# Nanobody swaps against the FAD assembly factor SdhE

Target, SdhE from Rhodobacterales: MSGIPYDQLKETPGAHAGETPEHRVKRLAMRSMRRGIKEMDIILTRYADDHLEDMSADELDLYEALLGENDQDLYQWVSGQQDAPEALSELISRIANHMQSR

Starting nanobody: QVQLQESGGGLVQAGGSLRLSCAASGTIVSRNNMGWYRQAPGKEREFVATIKISGKTNYADSVKGRFTISRDNAKNTVYLQMNSLKPEDTAVYYCAVLSGFGSRDVLAPKYWGQGTQVTVSS

Co-folded model of the target and the binder:
């Protein structure tokens, strides 16, 4: 039961009820490349291209939570200017390492 | 605690078939990427097959067309059907739970089973 009705935008939470893992990956890939800061576009697109299809359901939940953060915070965490929240710390480290290795 | 129990290994003649099973507890097979790996004596553990939560599969070139990974979500079990076996397939086979947060370009094994021996005689 998804709860309340939602609009038809693919970013609407209710539109995700019954979503296949394949559709979820495509949706999160799109969100990764549509950031408000160009640097975050590049960083998250590259990480998603290499890793998103390989995430477990719990890892996709965590990645989706990360995508819900604002881009200035994300950039500060990935660049090491600020410490990431504990729940996102490992994932942010993985993204930062991926950015530097490529 | 996650536990993976492999079974179904044994001695088989070249050209024969075996089906390996991996019963999981403490984790849900359908929510994880699962894989099979193998290790021959004196060699490093190598990738054999994966099944992703989407159901998509991937295989090492050396087994493609002969091996099939599958799962039964109701039994919380992953299988490896091994056909047209060759002496080169002789190894201990390991089931693994995989993470997408591993090193670049590779799914990273997170939890391992105990392994089951497969011996293919010529």
């Amino acid at each position: 039961m998804s709860g309340i009705p939602y609009d038809q935008l693919k970013e609407t939470p209710g539109a995700h009820a019954g979503e296949t893992p394949e559709h979820r990956v495509k949706r999160l890939a799109m969100r990764s490349m549509r950031r408000g800061i160009k640097e975050m576009d590049i960083i998250l697109t590259r990480y998603a291209d290499d890793h998103l299809e390989d995430m477990s359901a719990d890892e996709l939940d965590l990645y989706e939570a990360l995508l819900g953060e604002n881009d200035q915070d994300l950039y500060q965490w990935v660049s090491g200017q600020q410490d990431a929240p504990e729940a996102l710390s490992e994932l942010i480290s993985r993204i930062a390492n991926h950015m530097q290795s490529r | 605690q996650v536990q993976l129990q492999e079974s179904g290994g044994g001695l088989v003649q070249a050209g024969g078939s075996l089906r390996l099973s991996c019963a999981a507890s403490g984790t849900i097979v359908s929510r994880n990427n699962m894989g099979w790996y193998r290790q021959a004596p004196g060699k490093e553990r190598e990738f054999v097959a994966t099944i992703k939560i989407s159901g998509k599969t991937n295989y090492a070139d050396s087994v493609k067309g002969r091996f099939t990974i599958s799962r039964d979500n109701a039994k919380n079990t992953v299988y490896l059907q091994m056909n047209s076996l060759k002496p080169e397939d002789t190894a201990v086979y390991y089931c693994a739970v995989l993470s997408g947060f591993g090193s670049r370009d590779v799914l990273a094994p997170k939890y391992w089973g105990q392994g089951t021996q497969v011996t293919v005689s010529s």

The site was mostly helical and centered on the acidic stretch from the target's His51 to Leu62, with Pro21, Leu91 and Arg94 alongside. All three CDRs of the nanobody reached it. Numbering runs sequentially along each chain, and swaps always refer to the binder. Nothing here was measured; all structures and outcomes are predictions.

## CDR3 and the stretch around His51

The first trial was G100I. The binder's Gly100 had hydrogen-bonded through its backbone to the target's His51, Asp54 and Glu59. The predicted effect was favorable for binding, and the variant became the current lead. Ile100 traded those bonds for side-chain contact with the target's His51, Asp54 and Met55, while the binder's Phe101 lost touch with the target's Leu62. A side chain here probably filled space that glycine had left empty.

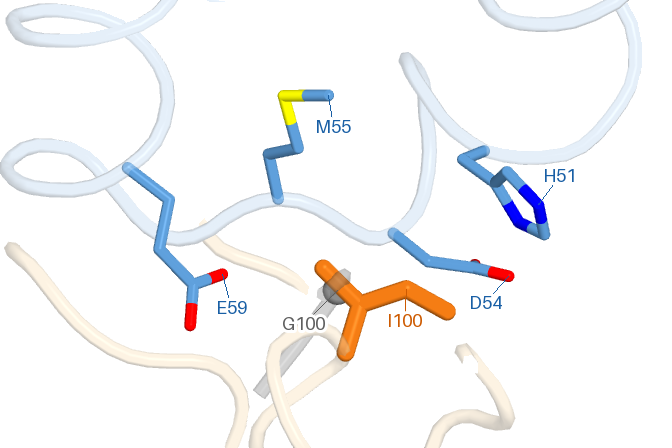
G100I beside the target's His51, Asp54, Met55 and Glu59, with the old side chain gray, the new one orange and target residues blue. These views use one predicted model apiece and draw its polar contacts as dashes; a bond that most other predictions lack is treated as absent in the text.

A108G changed a CDR3 alanine that had no lasting contact with the target. The variant's predicted affinity sank far below that of the current lead, and no reliable binding pose emerged. Contacts do not explain this, though glycine may have made the loop too flexible to hold its shape.

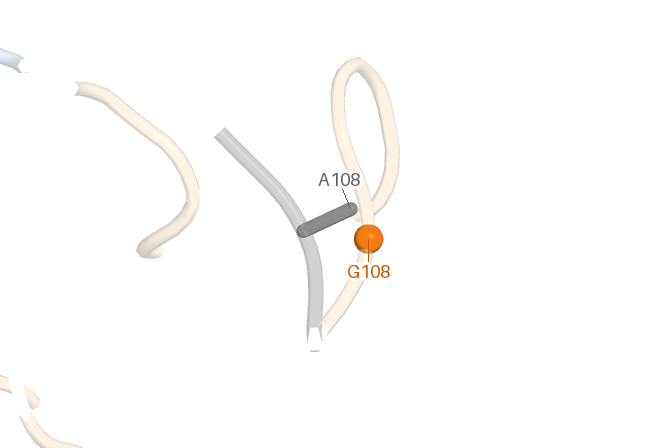
A108G overlaid on the earlier design's pose, with no target residue near enough to draw.

## CDR2 and CDR1 near Glu22 and Ser56

S54T altered a CDR2 serine that rested against the target's Glu22. Computed affinity following the swap turned out higher, and Thr54 was carried forward. It reached the target's Pro21 as well as Glu22, plausibly because the added methyl group suited the nonpolar proline ring. Elsewhere, the binder's Phe101 regained the target's Leu62 and made a backbone hydrogen bond to Glu59, while the binder's Ile53 left the target's Ala57.

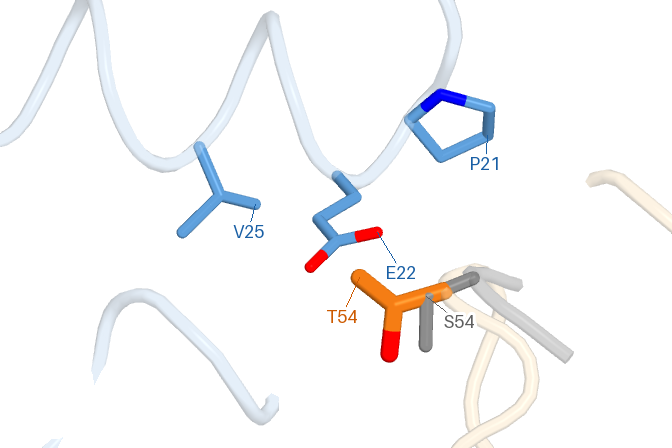
S54T with the target's Pro21, Glu22 and Val25.

N32R replaced a CDR1 asparagine that only grazed the target's Ser56. The modelled effect was strongly unfavorable for binding, and the variant could not be placed with confidence. A positive charge might seem suited to an acidic site, but arginine may have been too long for this spot.

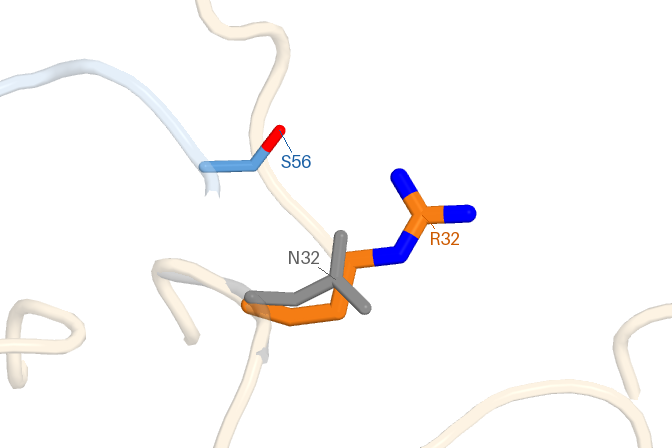
N32R overlaid on the earlier pose, near the target's Ser56.

The next trial combined T54V/G102P/L107H. The binder's Thr54 had lain against the target's Pro21 and Glu22, its Gly102 had brushed Glu59 and Arg94, and its Leu107 had leaned on Asp54. Predicted affinity fell far below the current lead's, with no dependable pose. Proline could have distorted CDR3, but the loss cannot be assigned to any one swap.

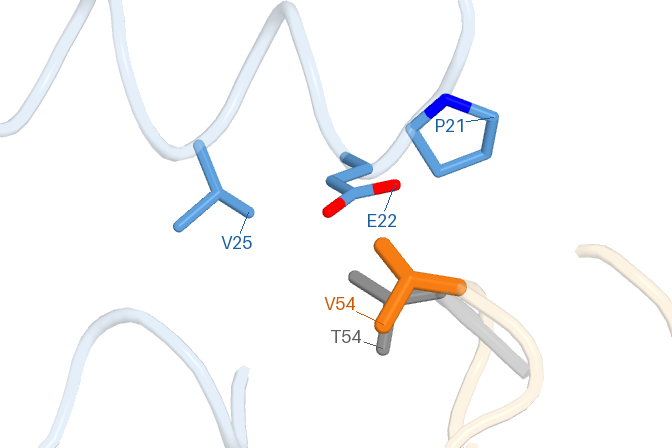
T54V overlaid on the earlier pose, with the target's Pro21, Glu22 and Val25.

## CDR3 beside the target's Asp54

L107R changed only the leucine that leaned on the target's Asp54. Expected affinity turned out much lower. Arg107 formed no stable contact despite the acidic residues nearby, and the binder's Phe101 lost its backbone hydrogen bond to the target's Arg94. Leucine's compact nonpolar shape apparently mattered more than an opposite charge, perhaps by helping to position CDR3.

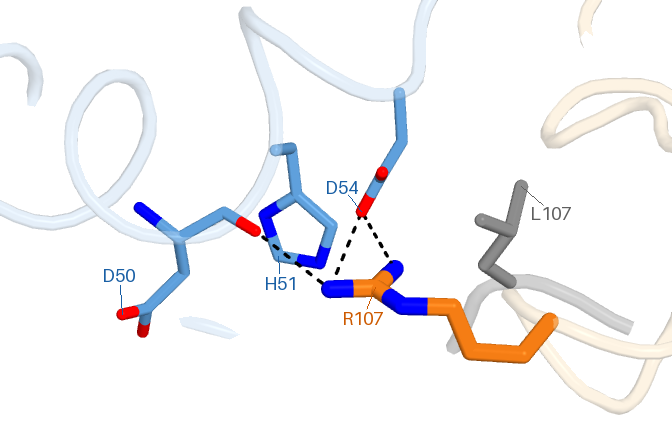
L107R with the target's Asp50, His51 and Asp54.

L107G removed the same leucine side chain from beside the target's Asp54. Its computed effect on binding was severely unfavorable, and the model settled on no trustworthy arrangement. Since both a longer charged side chain and none at all fared badly, leucine probably supplied a specific fit.

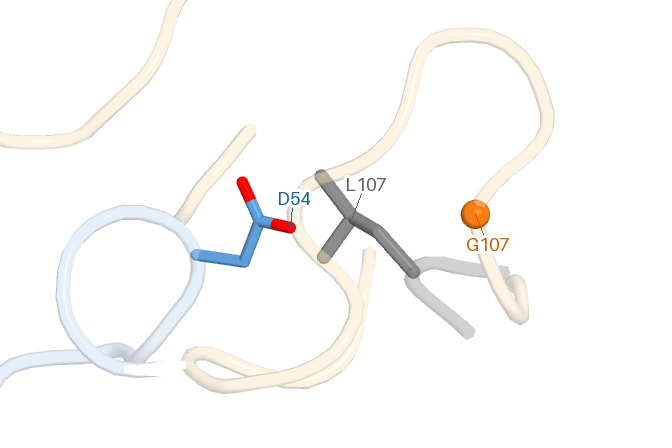
L107G overlaid on the earlier pose, beside the target's Asp54.

In I100H/F101L/L107N, the outgoing Ile100 had contacted the target's His51, Asp54 and Met55, and the outgoing Leu107 had contacted Asp54. The binder's Phe101 had nestled among the target's Met55, Glu59, Leu62, Leu91 and Arg94. The variant's modelled affinity dropped below the current lead's.

His100 kept isoleucine's partners and added hydrogen bonds to the target's His51 and Glu59. Leu101, however, reached only the target's Glu59 and Arg94, and Asn107 scarcely met Asp54. Lost nonpolar contact may have outweighed the new bonds, although the swaps were not separated.

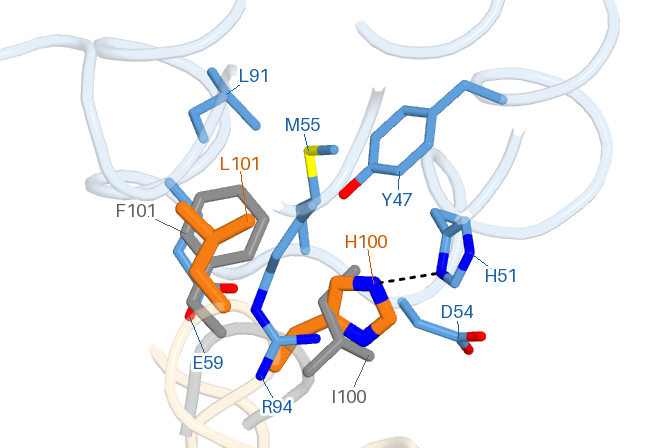
I100H/F101L among the target's Tyr47, His51, Asp54, Met55, Glu59, Leu91 and Arg94.

## CDR1 and CDR3 along Ala57 to Leu62

R31S shortened a CDR1 arginine that formed a salt bridge with the target's Asp58 and met Ala57 through both close contact and a backbone hydrogen bond. Predicted affinity following the swap was lower. Ser31 retained only the backbone bond, suggesting that arginine's reach and positive charge were useful at this acidic edge.

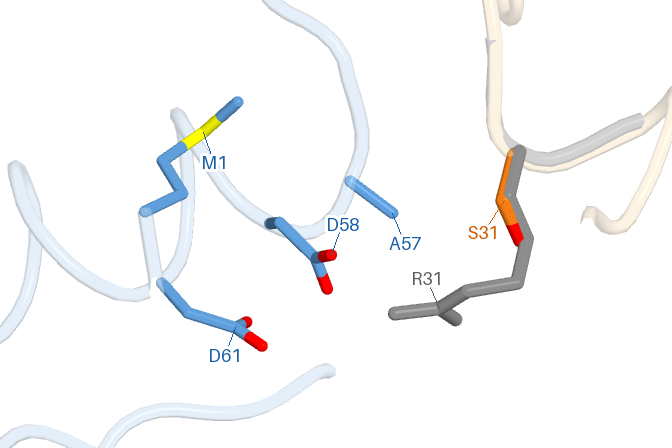
R31S with the target's Met1, Ala57, Asp58 and Asp61.

I28E/I100N/G102T came next. The binder's Ile28, in CDR1, had no regular partner on the target. Its Ile100 sat against the target's His51, Asp54 and Met55, and its Gly102 lightly touched Glu59 and Arg94. The predicted effect was favorable for binding, and all three swaps entered the current lead.

Asn100 preserved isoleucine's contacts while hydrogen-bonding to the target's His51 and, through its own backbone, to Glu59. Thr102 made a backbone hydrogen bond to the target's Arg94, and Glu28 stayed clear of the interface. Meanwhile, the binder's Phe101 and Ser103 gave up backbone bonds to the target's Glu59 and Arg94, respectively. An amide that both fills space and bonds plausibly suited this partly polar surface, but no single swap can take the credit.

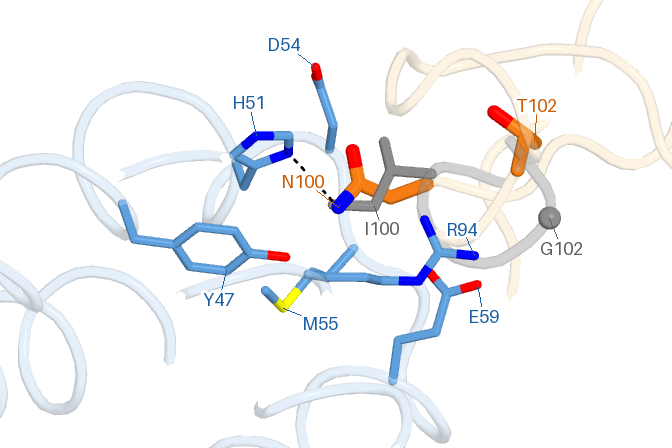
I100N/G102T with the target's Tyr47, His51, Asp54, Met55, Glu59 and Arg94.

R31Y/S99M/F101I replaced the arginine now paired with the target's Asp58 and Asp61, a serine hydrogen-bonded to Glu59, and the phenylalanine lodged by Leu62, Leu91 and Arg94. The variant's expected affinity sank far below the current lead's, and its placement was uncertain. Removing a charge, a hydroxyl and an aromatic ring together probably cost too much, though their shares are unknown.

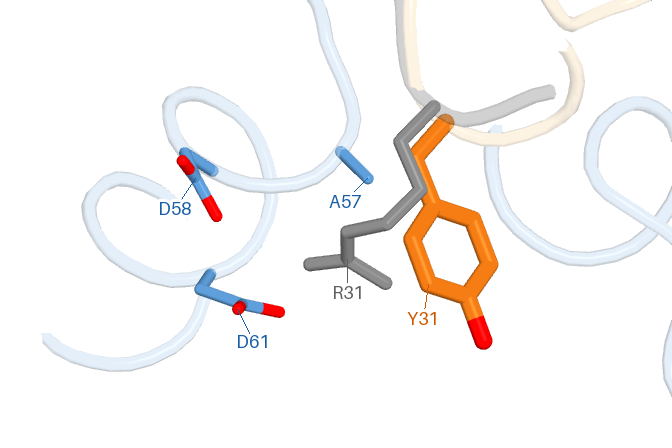
R31Y with the target's Ala57, Asp58 and Asp61.

I53V/F101Y/L107V made three conservative changes. The binder's Ile53 had touched the target's Pro21 and Ser56, its Phe101 the patch around Leu62 and Leu91, and its Leu107 the target's Asp54. Computed affinity turned out far lower, and no convincing pose was found. The valines may have been too short, or tyrosine's hydroxyl poorly suited to the leucine patch.

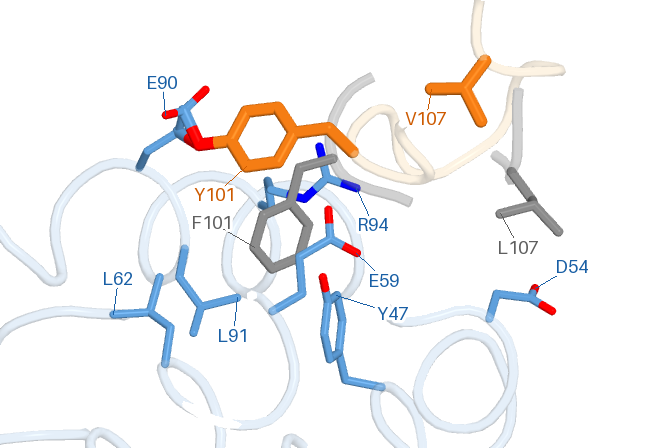
F101Y/L107V with the target's Tyr47, Asp54, Glu59, Leu62, Leu91 and Arg94.

R31I/N100D/F101Y changed the arginine bridging to the target's Asp58 and Asp61, the asparagine bonded to His51, and the same phenylalanine. The modelled effect was very unfavorable for binding, again without a credible pose. Losing a positive charge and adding a negative one could both have hurt on this acidic surface, but Tyr101 may also have contributed.

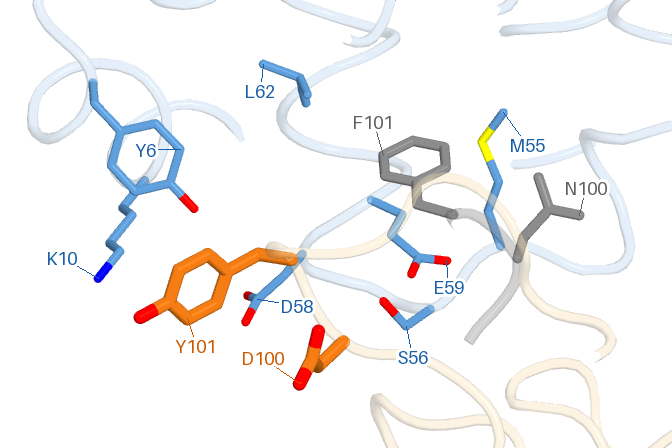
N100D/F101Y overlaid on the earlier pose, near the target's Met55, Ser56, Asp58, Glu59 and Leu62.

## CDR3 between His51 and Arg94

D105W replaced an aspartate that, in the current lead, hydrogen-bonded to the target's His51 and formed a salt bridge with Arg94. The variant's predicted affinity slipped below the lead's. Trp105 found no consistent contact, so its larger surface apparently did nothing to replace the polar pairings.

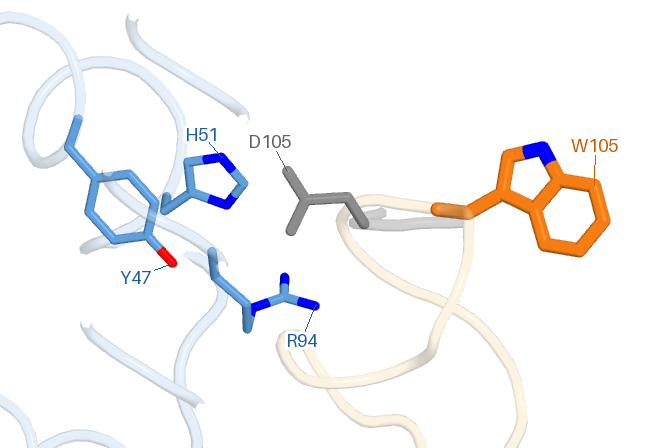
D105W with the target's Tyr47, His51 and Arg94.

N100G restored the original glycine in place of the asparagine that bonded to the target's His51 and lay against Asp54 and Met55. Modelled affinity following the swap came out lower. Gly100 made backbone hydrogen bonds to the target's Asp54 and Glu59 but lacked the side-chain contacts. This supported the value of filling the position, without showing whether asparagine alone outdid isoleucine.

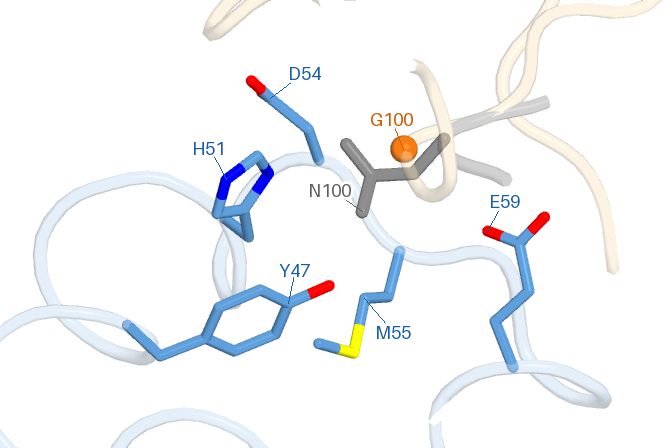
N100G with the target's Tyr47, His51, Asp54, Met55 and Glu59.

S99N/N100H/F101R altered consecutive CDR3 residues: the serine bonded to the target's Glu59, the asparagine bonded to His51, and the phenylalanine by Leu62 and Leu91. The predicted effect on binding was heavily unfavorable.

Asn99 only skimmed the target's Glu59, His100 touched His51 and Glu59 without hydrogen bonds, and Arg101 held no steady partner. The binder's Thr102 also lost its bond to the target's Arg94. A charged side chain probably fitted poorly beside the leucines and Arg94, although the neighboring swaps may share the blame.

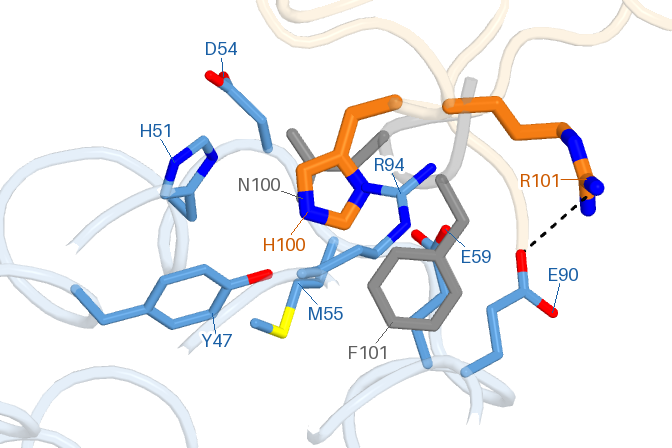
N100H/F101R with the target's Tyr47, His51, Asp54, Met55, Glu59, Glu90 and Arg94.

## The whole interface

The best design carried I28E/S54T/G100N/G102T. Its predicted binding was far better than the starting nanobody's, and its interface was modelled with confidence.

Final nanobody: QVQLQESGGGLVQAGGSLRLSCAASGTEVSRNNMGWYRQAPGKEREFVATIKITGKTNYADSVKGRFTISRDNAKNTVYLQMNSLKPEDTAVYYCAVLSNFTSRDVLAPKYWGQGTQVTVSS

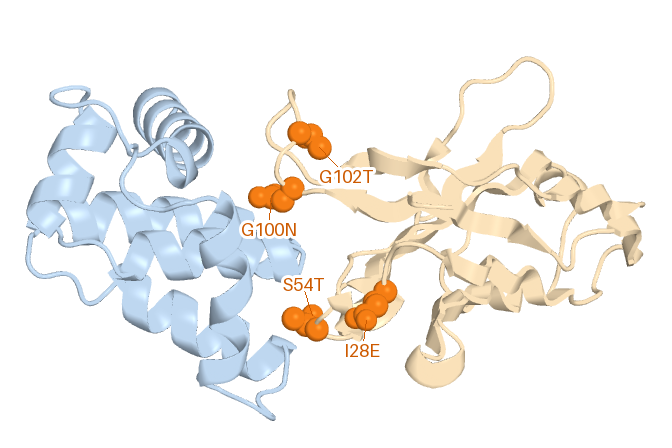
The final complex, with the target pale blue, the binder pale orange and side chains that differ from the start as orange spheres.

The predictions favored a CDR3 that combined close fit with polar pairing. Binder position 100 did best with a medium-sized, uncharged side chain, asparagine or isoleucine, against the target's His51, Asp54 and Met55. The binder's Leu107 belonged beside the target's Asp54, and its Asp105 between His51 and Arg94. Every variant lacking the binder's Phe101, which met the target's Leu62, Leu91 and Arg94, fared worse, though that position was never changed alone. Support for the binder's Ser99 and Thr102 likewise came only from combined swaps.

Outside CDR3, the predictions favored a long, positive Arg31 facing the target's Asp58 and Asp61, and a small, branched Thr54 against its Pro21 and Glu22. The binder's Lys52 and Lys56 formed salt bridges with the target's Asp54 and Glu53, but were untested.

The predictions argued against glycine at binder positions 100, 107 and 108, tryptophan at 105, and arginine at 32 or 107. Even on this acidic site, positive charge was favored only where it could reach a partner.